Nanobody variants at a helical surface of chorismate mutase

The nanobody covered a surface of chorismate mutase formed by two helices and the loops flanking one of them. Leucine, isoleucine, valine and phenylalanine side chains lay there among charged and polar groups, offering both nonpolar contacts and hydrogen-bond partners.

Target sequence: MFVRAVRGATTVENNDALEIIDETRNLLEEMIKKNEIKQDDVASVVFTVTKELNAAFPAVAARQIGWTDVALMCMSEIDVPGSLEKCIRVLIHINTEKKNSEIQNVYLKGAKILRPDLAAES

Starting nanobody (VHH) sequence: QLQLVESGGGLVQAGGSLRLSCTASGSTLLMGWFRQGPGKEREFVASIFWRVGSTYYVDSVKGRFTISRDNAKNTLYLQMNSLKSEDTAVYYCAALSSPYSDDYDHWGKGTRVTVSS

Structure prediction before any mutation:
Amino acid sequence: MFVRAVRGATTVENNDALEIIDETRNLLEEMIKKNEIKQDDVASVVFTVTKELNAAFPAVAARQIGWTDVALMCMSEIDVPGSLEKCIRVLIHINTEKKNSEIQNVYLKGAKILRPDLAAES
Amino acid sequence: QLQLVESGGGLVQAGGSLRLSCTASGSTLLMGWFRQGPGKEREFVASIFWRVGSTYYVDSVKGRFTISRDNAKNTLYLQMNSLKSEDTAVYYCAALSSPYSDDYDHWGKGTRVTVSS
């Protein structure tokens, strides 16, 4: 049994509470599906948003899917000039028997630019 | 102060149906149903974003339970069909009351559902 991390990212078009939560939930659901994540194996989840996304906590998406006993933290992403805007990032720490090579990171919508090597997934 | 009042619990035969209600005294962003069975930890059942109506269900109830709301009555519902003994629990209504909250911050006192064989 090892501690592994799953990374994901997506974008939104608007600083809108429902859009932020819905797109974060879509991202979480894909991360869960691809990595067969069970809530009880999750140690923690970190969410970051770019500075202009402040209408809601993306962690609400995890509450929507019933993750009420999981440690969640929301943060502002570092504001590097020229970096991807309107971006939501998620890092899930899990207990698993999977190897690092078996972890499937997920990049949706505009966030695919962060991993151009994964563009074939579109 | 937001208050949540559940009703509709009772004794029902396996395979039967029951509808739970939860009346909220104010507006909410996200509402959900949770349950706690005998000797078990509280678990998530279903949630709904109040204004848009988008829903989510735990897999064990998918296709059997339907979460819904009535905006005019400010009331959350859980329609439970094809009930099994495993569904026996105290059911709790919960709310995430505003976009400034990052967790469910209001809970009802619960309503008991017993499914007999």

All structures and effects on binding were computed, and none was measured. Residues were numbered sequentially along each chain, without an antibody numbering scheme.

In the starting model, the first target helix presented Leu18 and Ile21 to CDR2, the second of the nanobody's three binding loops. The other helix carried target Val60, Arg63, Gln64 and Ile65 and met residues from CDR1, CDR3 and the framework. Target Phe57, Gly66 and Thr68 extended the site into the adjoining loops. Each design was made from, and compared with, the best sequence up to that point, called the working design.

Changing Ser47 to Tyr, just before CDR2, greatly reduced predicted binding. The serine had formed a hydrogen bond to the backbone of target Gln64, whereas the tyrosine variant could not be placed on the target with confidence. A serine must sit close to a backbone to bond with it, so there was probably too little room for an aromatic ring. The starting sequence remained the working design.

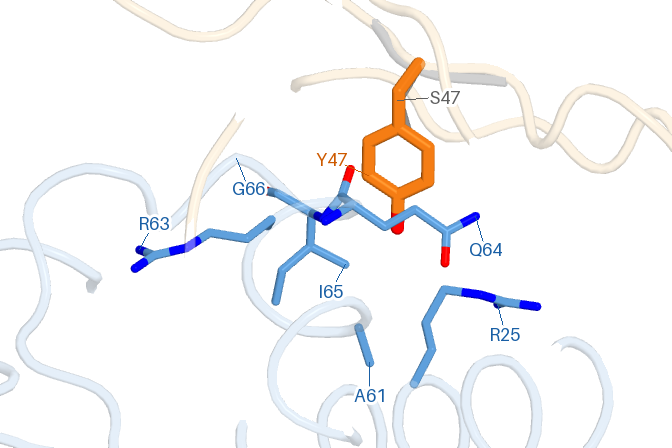
Ser47 to Tyr, overlaid on the earlier pose, with the old side chain in gray, the new one in orange and target residues, including Gln64, Ile65 and Gly66, in blue. These views use one predicted model apiece and draw its polar contacts as dashes; the text follows the consensus of the predictions, so the two can differ.

A design combining Val52 to Gly in CDR2 with Leu96 to Ile and Tyr100 to Leu in CDR3 was predicted to bind more tightly. Gly52 gave up the valine's contact with target Leu18, and position 100 only grazed target Phe57 with either side chain. Ile96 kept the contact with target Val60 and also reached Arg63, whose long side chain has a nonpolar stretch suited to aliphatic neighbors. That added contact was a plausible source of the gain, but no edit was tested alone. All three entered the working design.

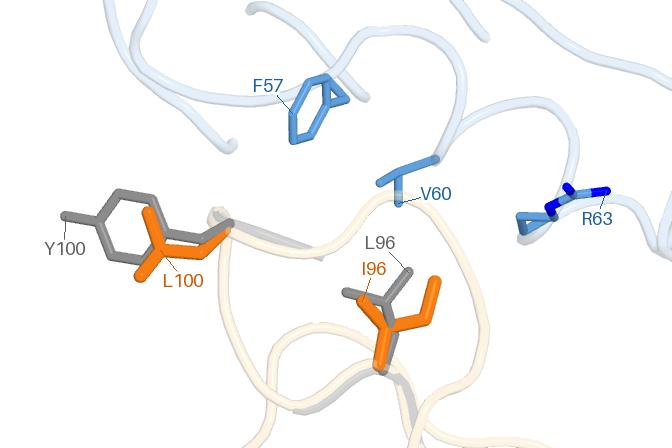
Leu96 to Ile and Tyr100 to Leu, with target Phe57, Val60 and Arg63.

With Leu29 to Ile, Tyr56 to Arg and Ile96 to Ala together, the nanobody was predicted to bind far more weakly. Leu29 in CDR1 had bridged the helices at target Ile21 and Val60, and Ile96 had rested against Val60 and Arg63. Tyr56, just after CDR2, had hydrogen-bonded to target Glu29 while lying against Gln64 and Ile65. No reliable complex emerged for the variant. Disturbing several nonpolar contacts at once may have been responsible, but the effects could not be separated.

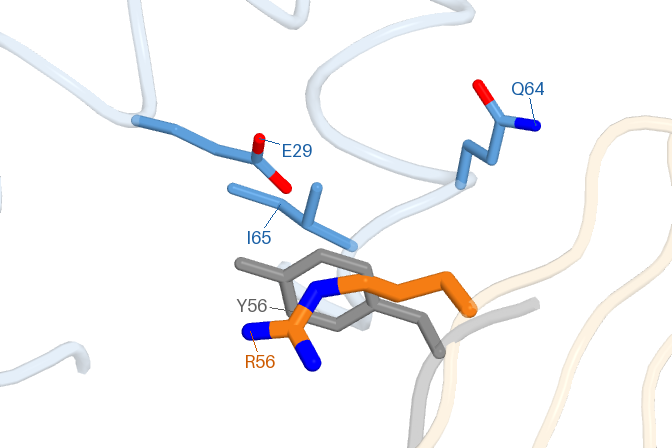
Tyr56 to Arg, with target Glu29, Gln64 and Ile65.

Predicted binding was also sharply reduced by Ser47 to Thr, Asp102 to Gly and Asp103 to Gly.

Before these edits, Ser47 had bonded to the target backbone at Gln64, and both CDR3 aspartates had engaged target Arg63, Asp102 through a backbone hydrogen bond and Asp103 through a salt bridge. Asp102 had also touched target Phe57. The variant's placement was uncertain. Consecutive glycines may have loosened the loop as well as removing its charges, although a cost from the threonine could not be excluded.

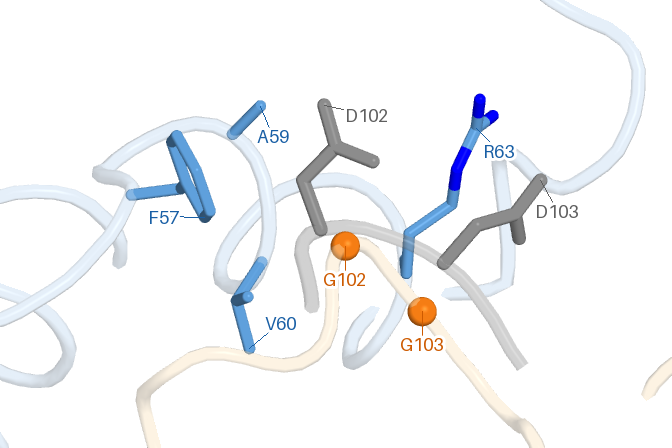
Asp102 to Gly and Asp103 to Gly, with target Phe57, Ala59, Val60 and Arg63.

The single edit Tyr56 to Met reduced predicted binding. Methionine still lay against target Gln64 and Ile65 and reached Arg25, but it lost both the contact and the hydrogen bond with Glu29. This suggested that a flexible nonpolar chain replaced only part of what the tyrosine's ring and hydroxyl supplied. Tyr56 was retained.

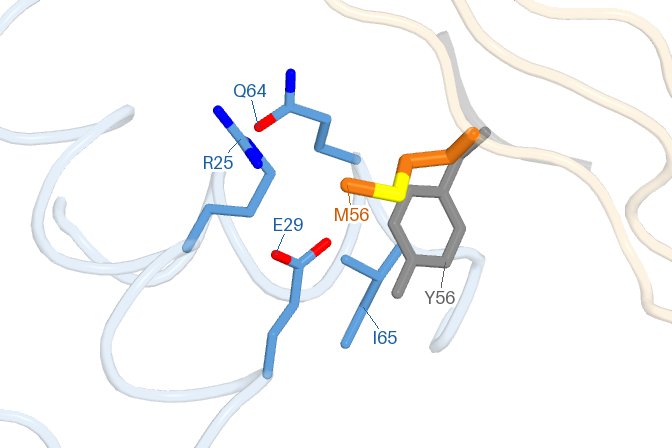
Tyr56 to Met, with target Arg25, Glu29, Gln64 and Ile65.

A design carrying only Asp103 to Gly was predicted to bind more weakly. The aspartate had lain against target Arg63 and paired with its positive charge, while glycine made only marginal contact. Loss of the salt bridge was the simplest explanation. The penalty was smaller than in the earlier triple design, implying that the edits at positions 47 or 102 had added to that loss.

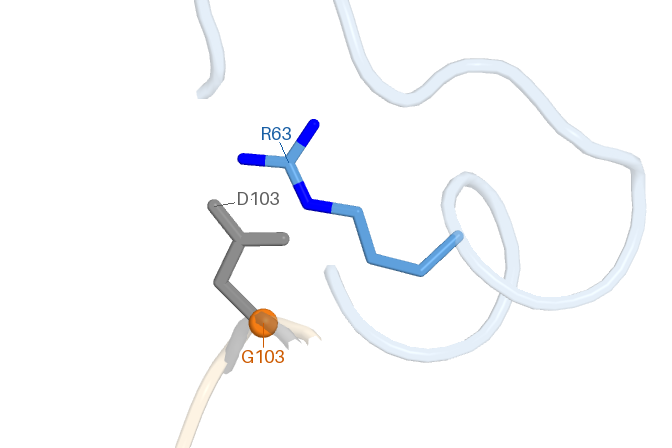
Asp103 to Gly, beside target Arg63.

Arg51 to Tyr, in CDR2, left predicted binding essentially unchanged. The arginine had only brushed target Leu18, and the tyrosine settled against it more fully. Although an aromatic ring is a reasonable partner for leucine, the added contact brought no evident benefit, and the working design kept Arg51.

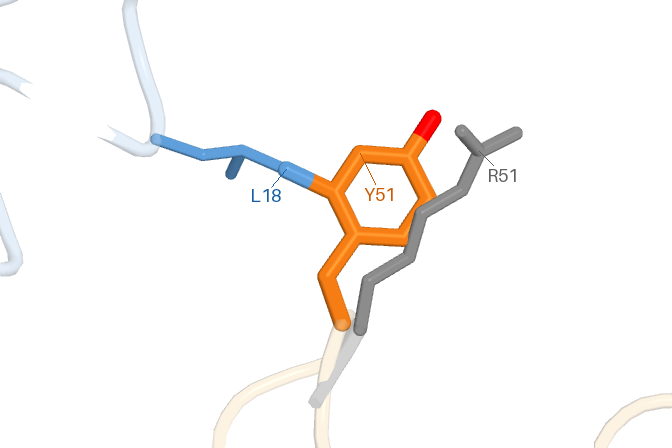
Arg51 to Tyr, beside target Leu18.

When CDR3 was edited from Tyr104 to Asp, predicted binding was reduced. The tyrosine had leaned on target Arg63 and Thr68, but the aspartate found no lasting partner, and the nanobody moved on the surface. Binder Leu30 and Ser98 gained interactions with Arg63, while Ile96 left target Val60 and Asp102 left target Phe57. The ring's broad surface therefore appeared more useful here than another negative charge near the arginine.

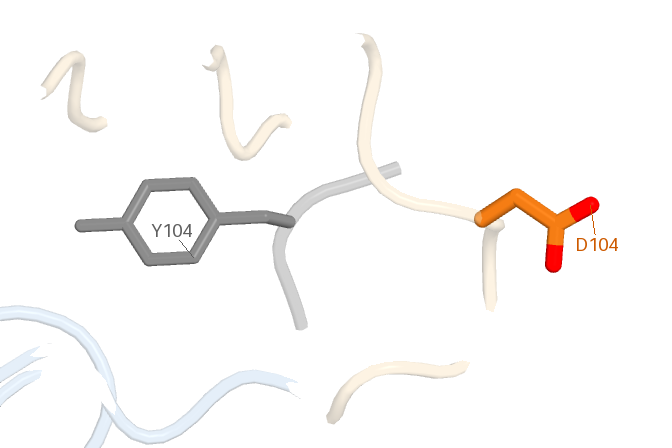
Tyr104 to Asp, with the earlier binder overlaid on the new pose and no target residue near enough to draw.

The CDR3 edit Pro99 to Glu improved predicted binding. Both residues contacted Ala56 in a target loop, so the contacts did not explain the gain. Release of the proline's backbone constraint or the added negative charge could have contributed. Glu99 became part of the working design.

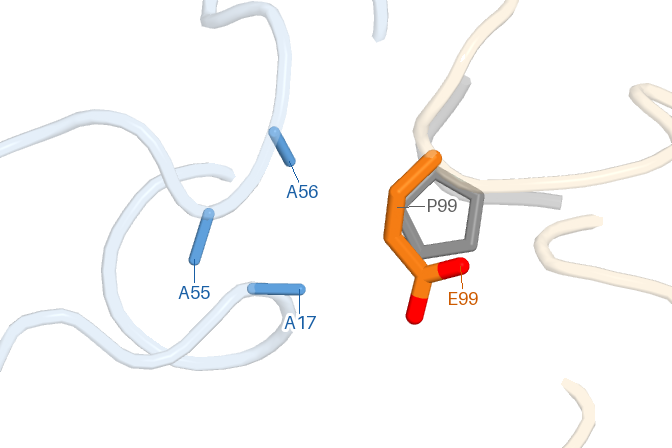
Pro99 to Glu, with target Ala17, Ala55 and Ala56.

With Asp103 to Arg, the nanobody was predicted to bind more weakly. The salt bridge to target Arg63 gave way to two positive side chains lying close together. Lost attraction, perhaps with some repulsion, was the likely cause, in keeping with the result for glycine at this position.

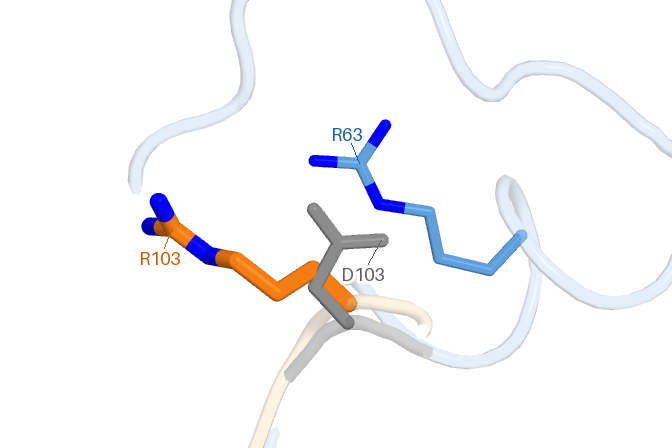
Asp103 to Arg, beside target Arg63.

Ser101 to Trp, in the middle of CDR3, greatly reduced predicted binding. The serine had only skimmed target Phe57 and Val60, whereas the tryptophan pressed against both. However, binder Leu29 and Ile96 lost Val60, and Asp102 lost Phe57. New interactions made by binder Leu30 and Tyr56 did not compensate. The large indole seemed to have gained its contacts by displacing residues that already covered this nonpolar patch.

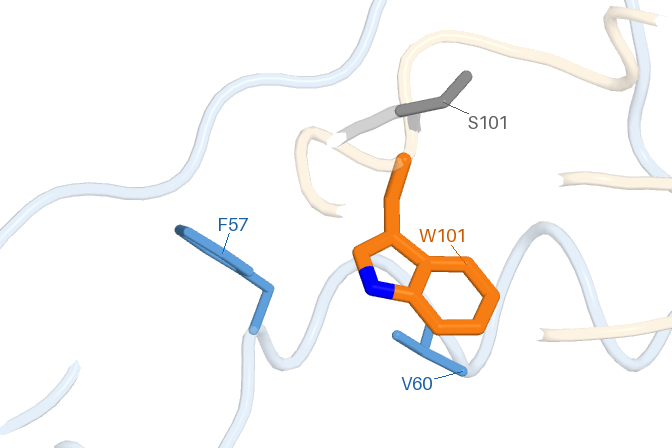
Ser101 to Trp, with target Phe57 and Val60 and the earlier binder overlaid on the new pose.

A design with Arg51 to Leu was predicted to bind about as tightly as the working design. In that background the arginine had rested on target Leu18, which the leucine scarcely reached, while binder Tyr56 gained contact and a hydrogen bond with target Arg25. Together with the tyrosine variant, this suggested that position 51 tolerated quite different side chains. The edit was not kept.

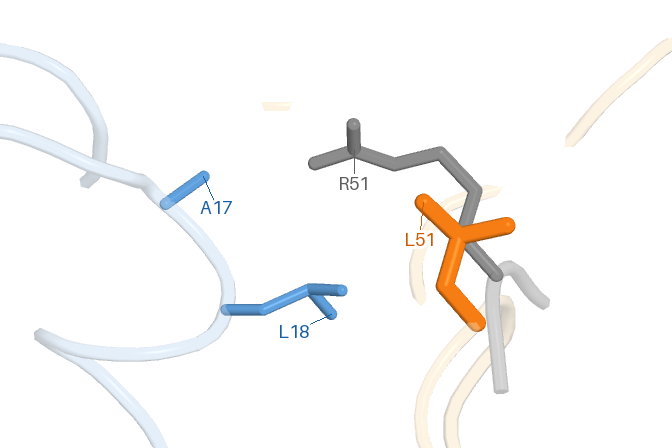
Arg51 to Leu, with target Ala17 and Leu18.

Shortening Leu100 to Ala made no appreciable difference to predicted binding. Both side chains lay at the margin of target Phe57, so the leucine's extra carbons probably contributed little. The backbone hydrogen bond from binder Asp102 to target Arg63 disappeared without a clear penalty. Leu100 stayed in the working design.

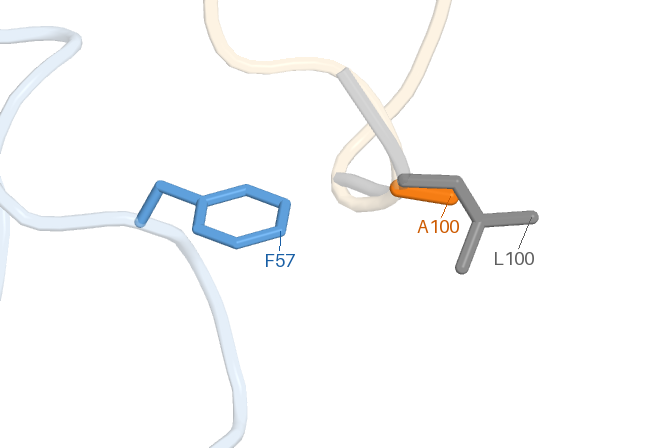
Leu100 to Ala, beside target Phe57.

The combination of Arg51 to Ser, Leu100 to Phe and Asp103 to Ala reduced predicted binding. Ser51 retained little contact with target Leu18, and Phe100 remained peripheral to target Phe57. Ala103 lost the salt bridge to target Arg63, although binder Tyr104 gained a hydrogen bond to that residue's backbone. The missing charge fitted the earlier results at position 103, but this design did not isolate it.

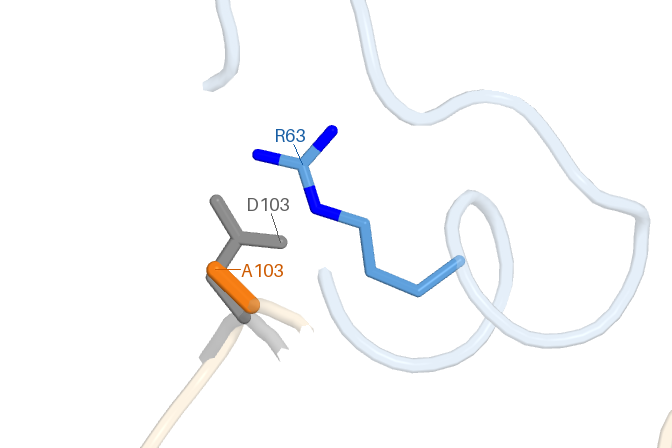
Asp103 to Ala, beside target Arg63.

Enlarging Leu100 to Trp gave a design predicted to bind more weakly. Like the leucine, the tryptophan made only glancing contact with target Phe57, leaving the loss unexplained by the contacts. Since alanine had been tolerated, the position appeared to need little bulk, and a very large ring may have been awkward for the loop.

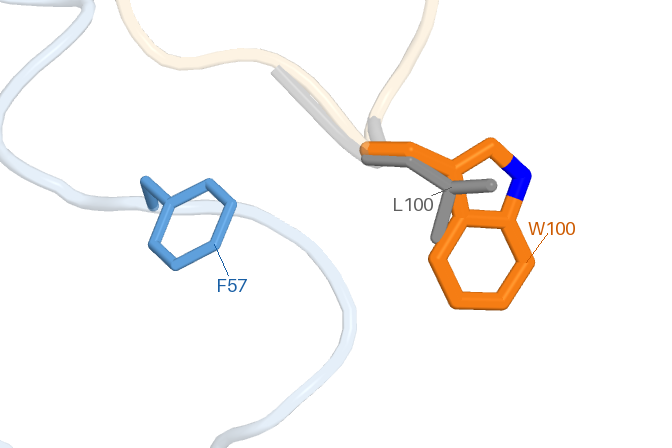
Leu100 to Trp, beside target Phe57.

With Phe49 to Leu in CDR2, the nanobody was predicted to bind far more tightly. The phenylalanine had touched target Leu18, Ile21, Val60 and Gln64, whereas the leucine met only Leu18 and Ile21. Elsewhere, binder Leu30 gained contact with target Arg63, the Thr55 backbone formed a hydrogen bond to target Arg25, and Tyr56 came against Arg25 too. The smaller side chain may have preserved the nonpolar match with the first helix while letting its neighbors seat better. Leu49 joined the working design.

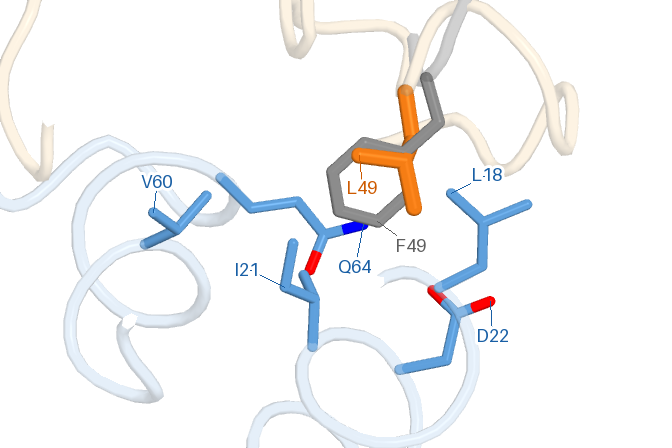
Phe49 to Leu, with target Leu18, Ile21, Asp22, Val60 and Gln64.

After the edit Tyr104 to Asn, predicted binding was greatly reduced. The tyrosine had contacted target Arg63 and Thr68 and, in this background, hydrogen-bonded to the Arg63 backbone. Asparagine maintained none of this, and the nanobody changed position. Binder Tyr56 gained a hydrogen bond to target Glu29 and Asp105 a salt bridge to Arg63, but Leu29 and Leu49 parted from target Ile21 and Leu18, respectively. As with aspartate, a short polar side chain seemed unable to hold the original orientation.

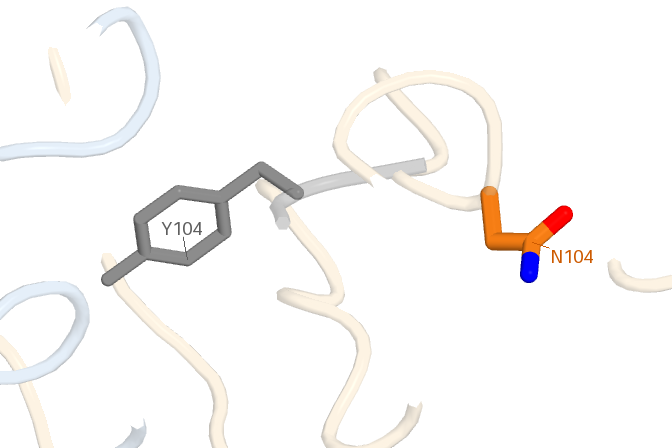
Tyr104 to Asn, with the earlier binder overlaid on the new pose and no target residue within drawing distance.

Leu49 to Lys yielded a design predicted to bind much more weakly. The leucine had nestled against target Leu18 and Ile21, and no dependable binding arrangement was found with lysine. Placing a charged amine against these aliphatic side chains would probably strip it of water without supplying a polar partner. Leu49 was retained.

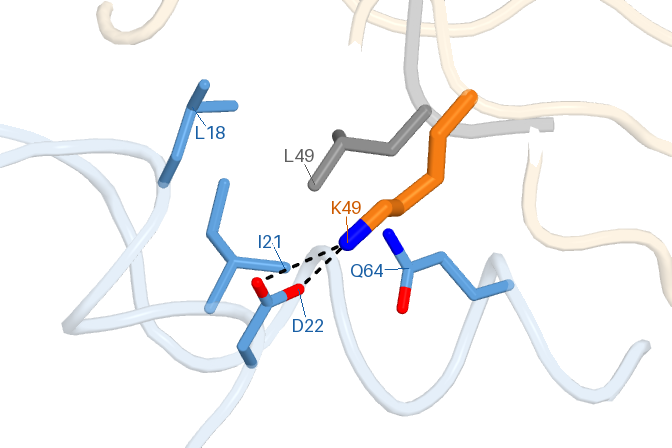
Leu49 to Lys, with target Leu18, Ile21, Asp22 and Gln64.

Changing Asp103 to Asn reduced predicted binding. Asparagine still lay against target Arg63, but a hydrogen bond replaced the salt bridge. Binder Thr55 and Tyr56 also lost their interactions with target Arg25, and Tyr56 contacted Glu29 instead. Because asparagine closely matches aspartate in size, the result pointed to the negative charge itself as the useful feature.

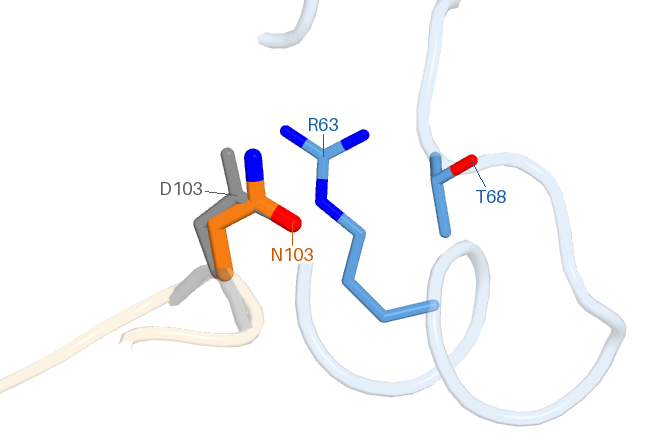
Asp103 to Asn, with target Arg63 and Thr68.

The best design of the series carried Phe49 to Leu, Val52 to Gly, Leu96 to Ile, Pro99 to Glu and Tyr100 to Leu. It was predicted to bind far more tightly than the starting nanobody, and its interface was modelled with confidence.

Best nanobody sequence: QLQLVESGGGLVQAGGSLRLSCTASGSTLLMGWFRQGPGKEREFVASILWRGGSTYYVDSVKGRFTISRDNAKNTLYLQMNSLKSEDTAVYYCAAISSELSDDYDHWGKGTRVTVSS

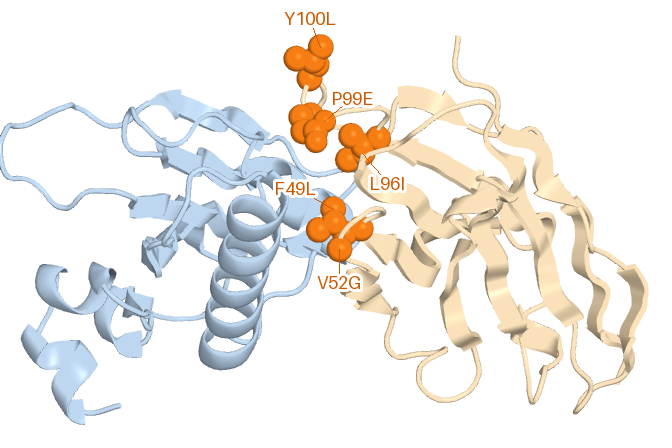
The whole final complex, with the target in pale blue, the nanobody in pale orange and side chains that differ from the start as orange spheres.

Overall, the predictions favored a binder that surrounded target Arg63, with a negative charge at position 103 and a tyrosine at 104 that also reached target Thr68. Across the two helices they favored medium-sized aliphatic side chains, most clearly Leu49 against target Leu18 and Ile21. Binder Leu29 and Ile96 covered target Val60, although both were varied only in combined designs. Small Ser47 beside the target Gln64 backbone was preferred to tyrosine, Tyr56 beside target Ile65 to methionine, and Glu99, for unclear reasons, to proline. Binder Leu30, Phe34, Phe44, Ser54 and Thr55 also met the target but were never varied, while position 51 tolerated change.

The predictions disfavored removing or reversing the charge at binder position 103, short polar residues at 104, lysine at 49, and tryptophan at 100 or 101. At positions 49 and 101, the larger side chain touched more of the target yet was predicted to bind far more weakly, suggesting that this surface favored residues that left room for their neighbors' contacts.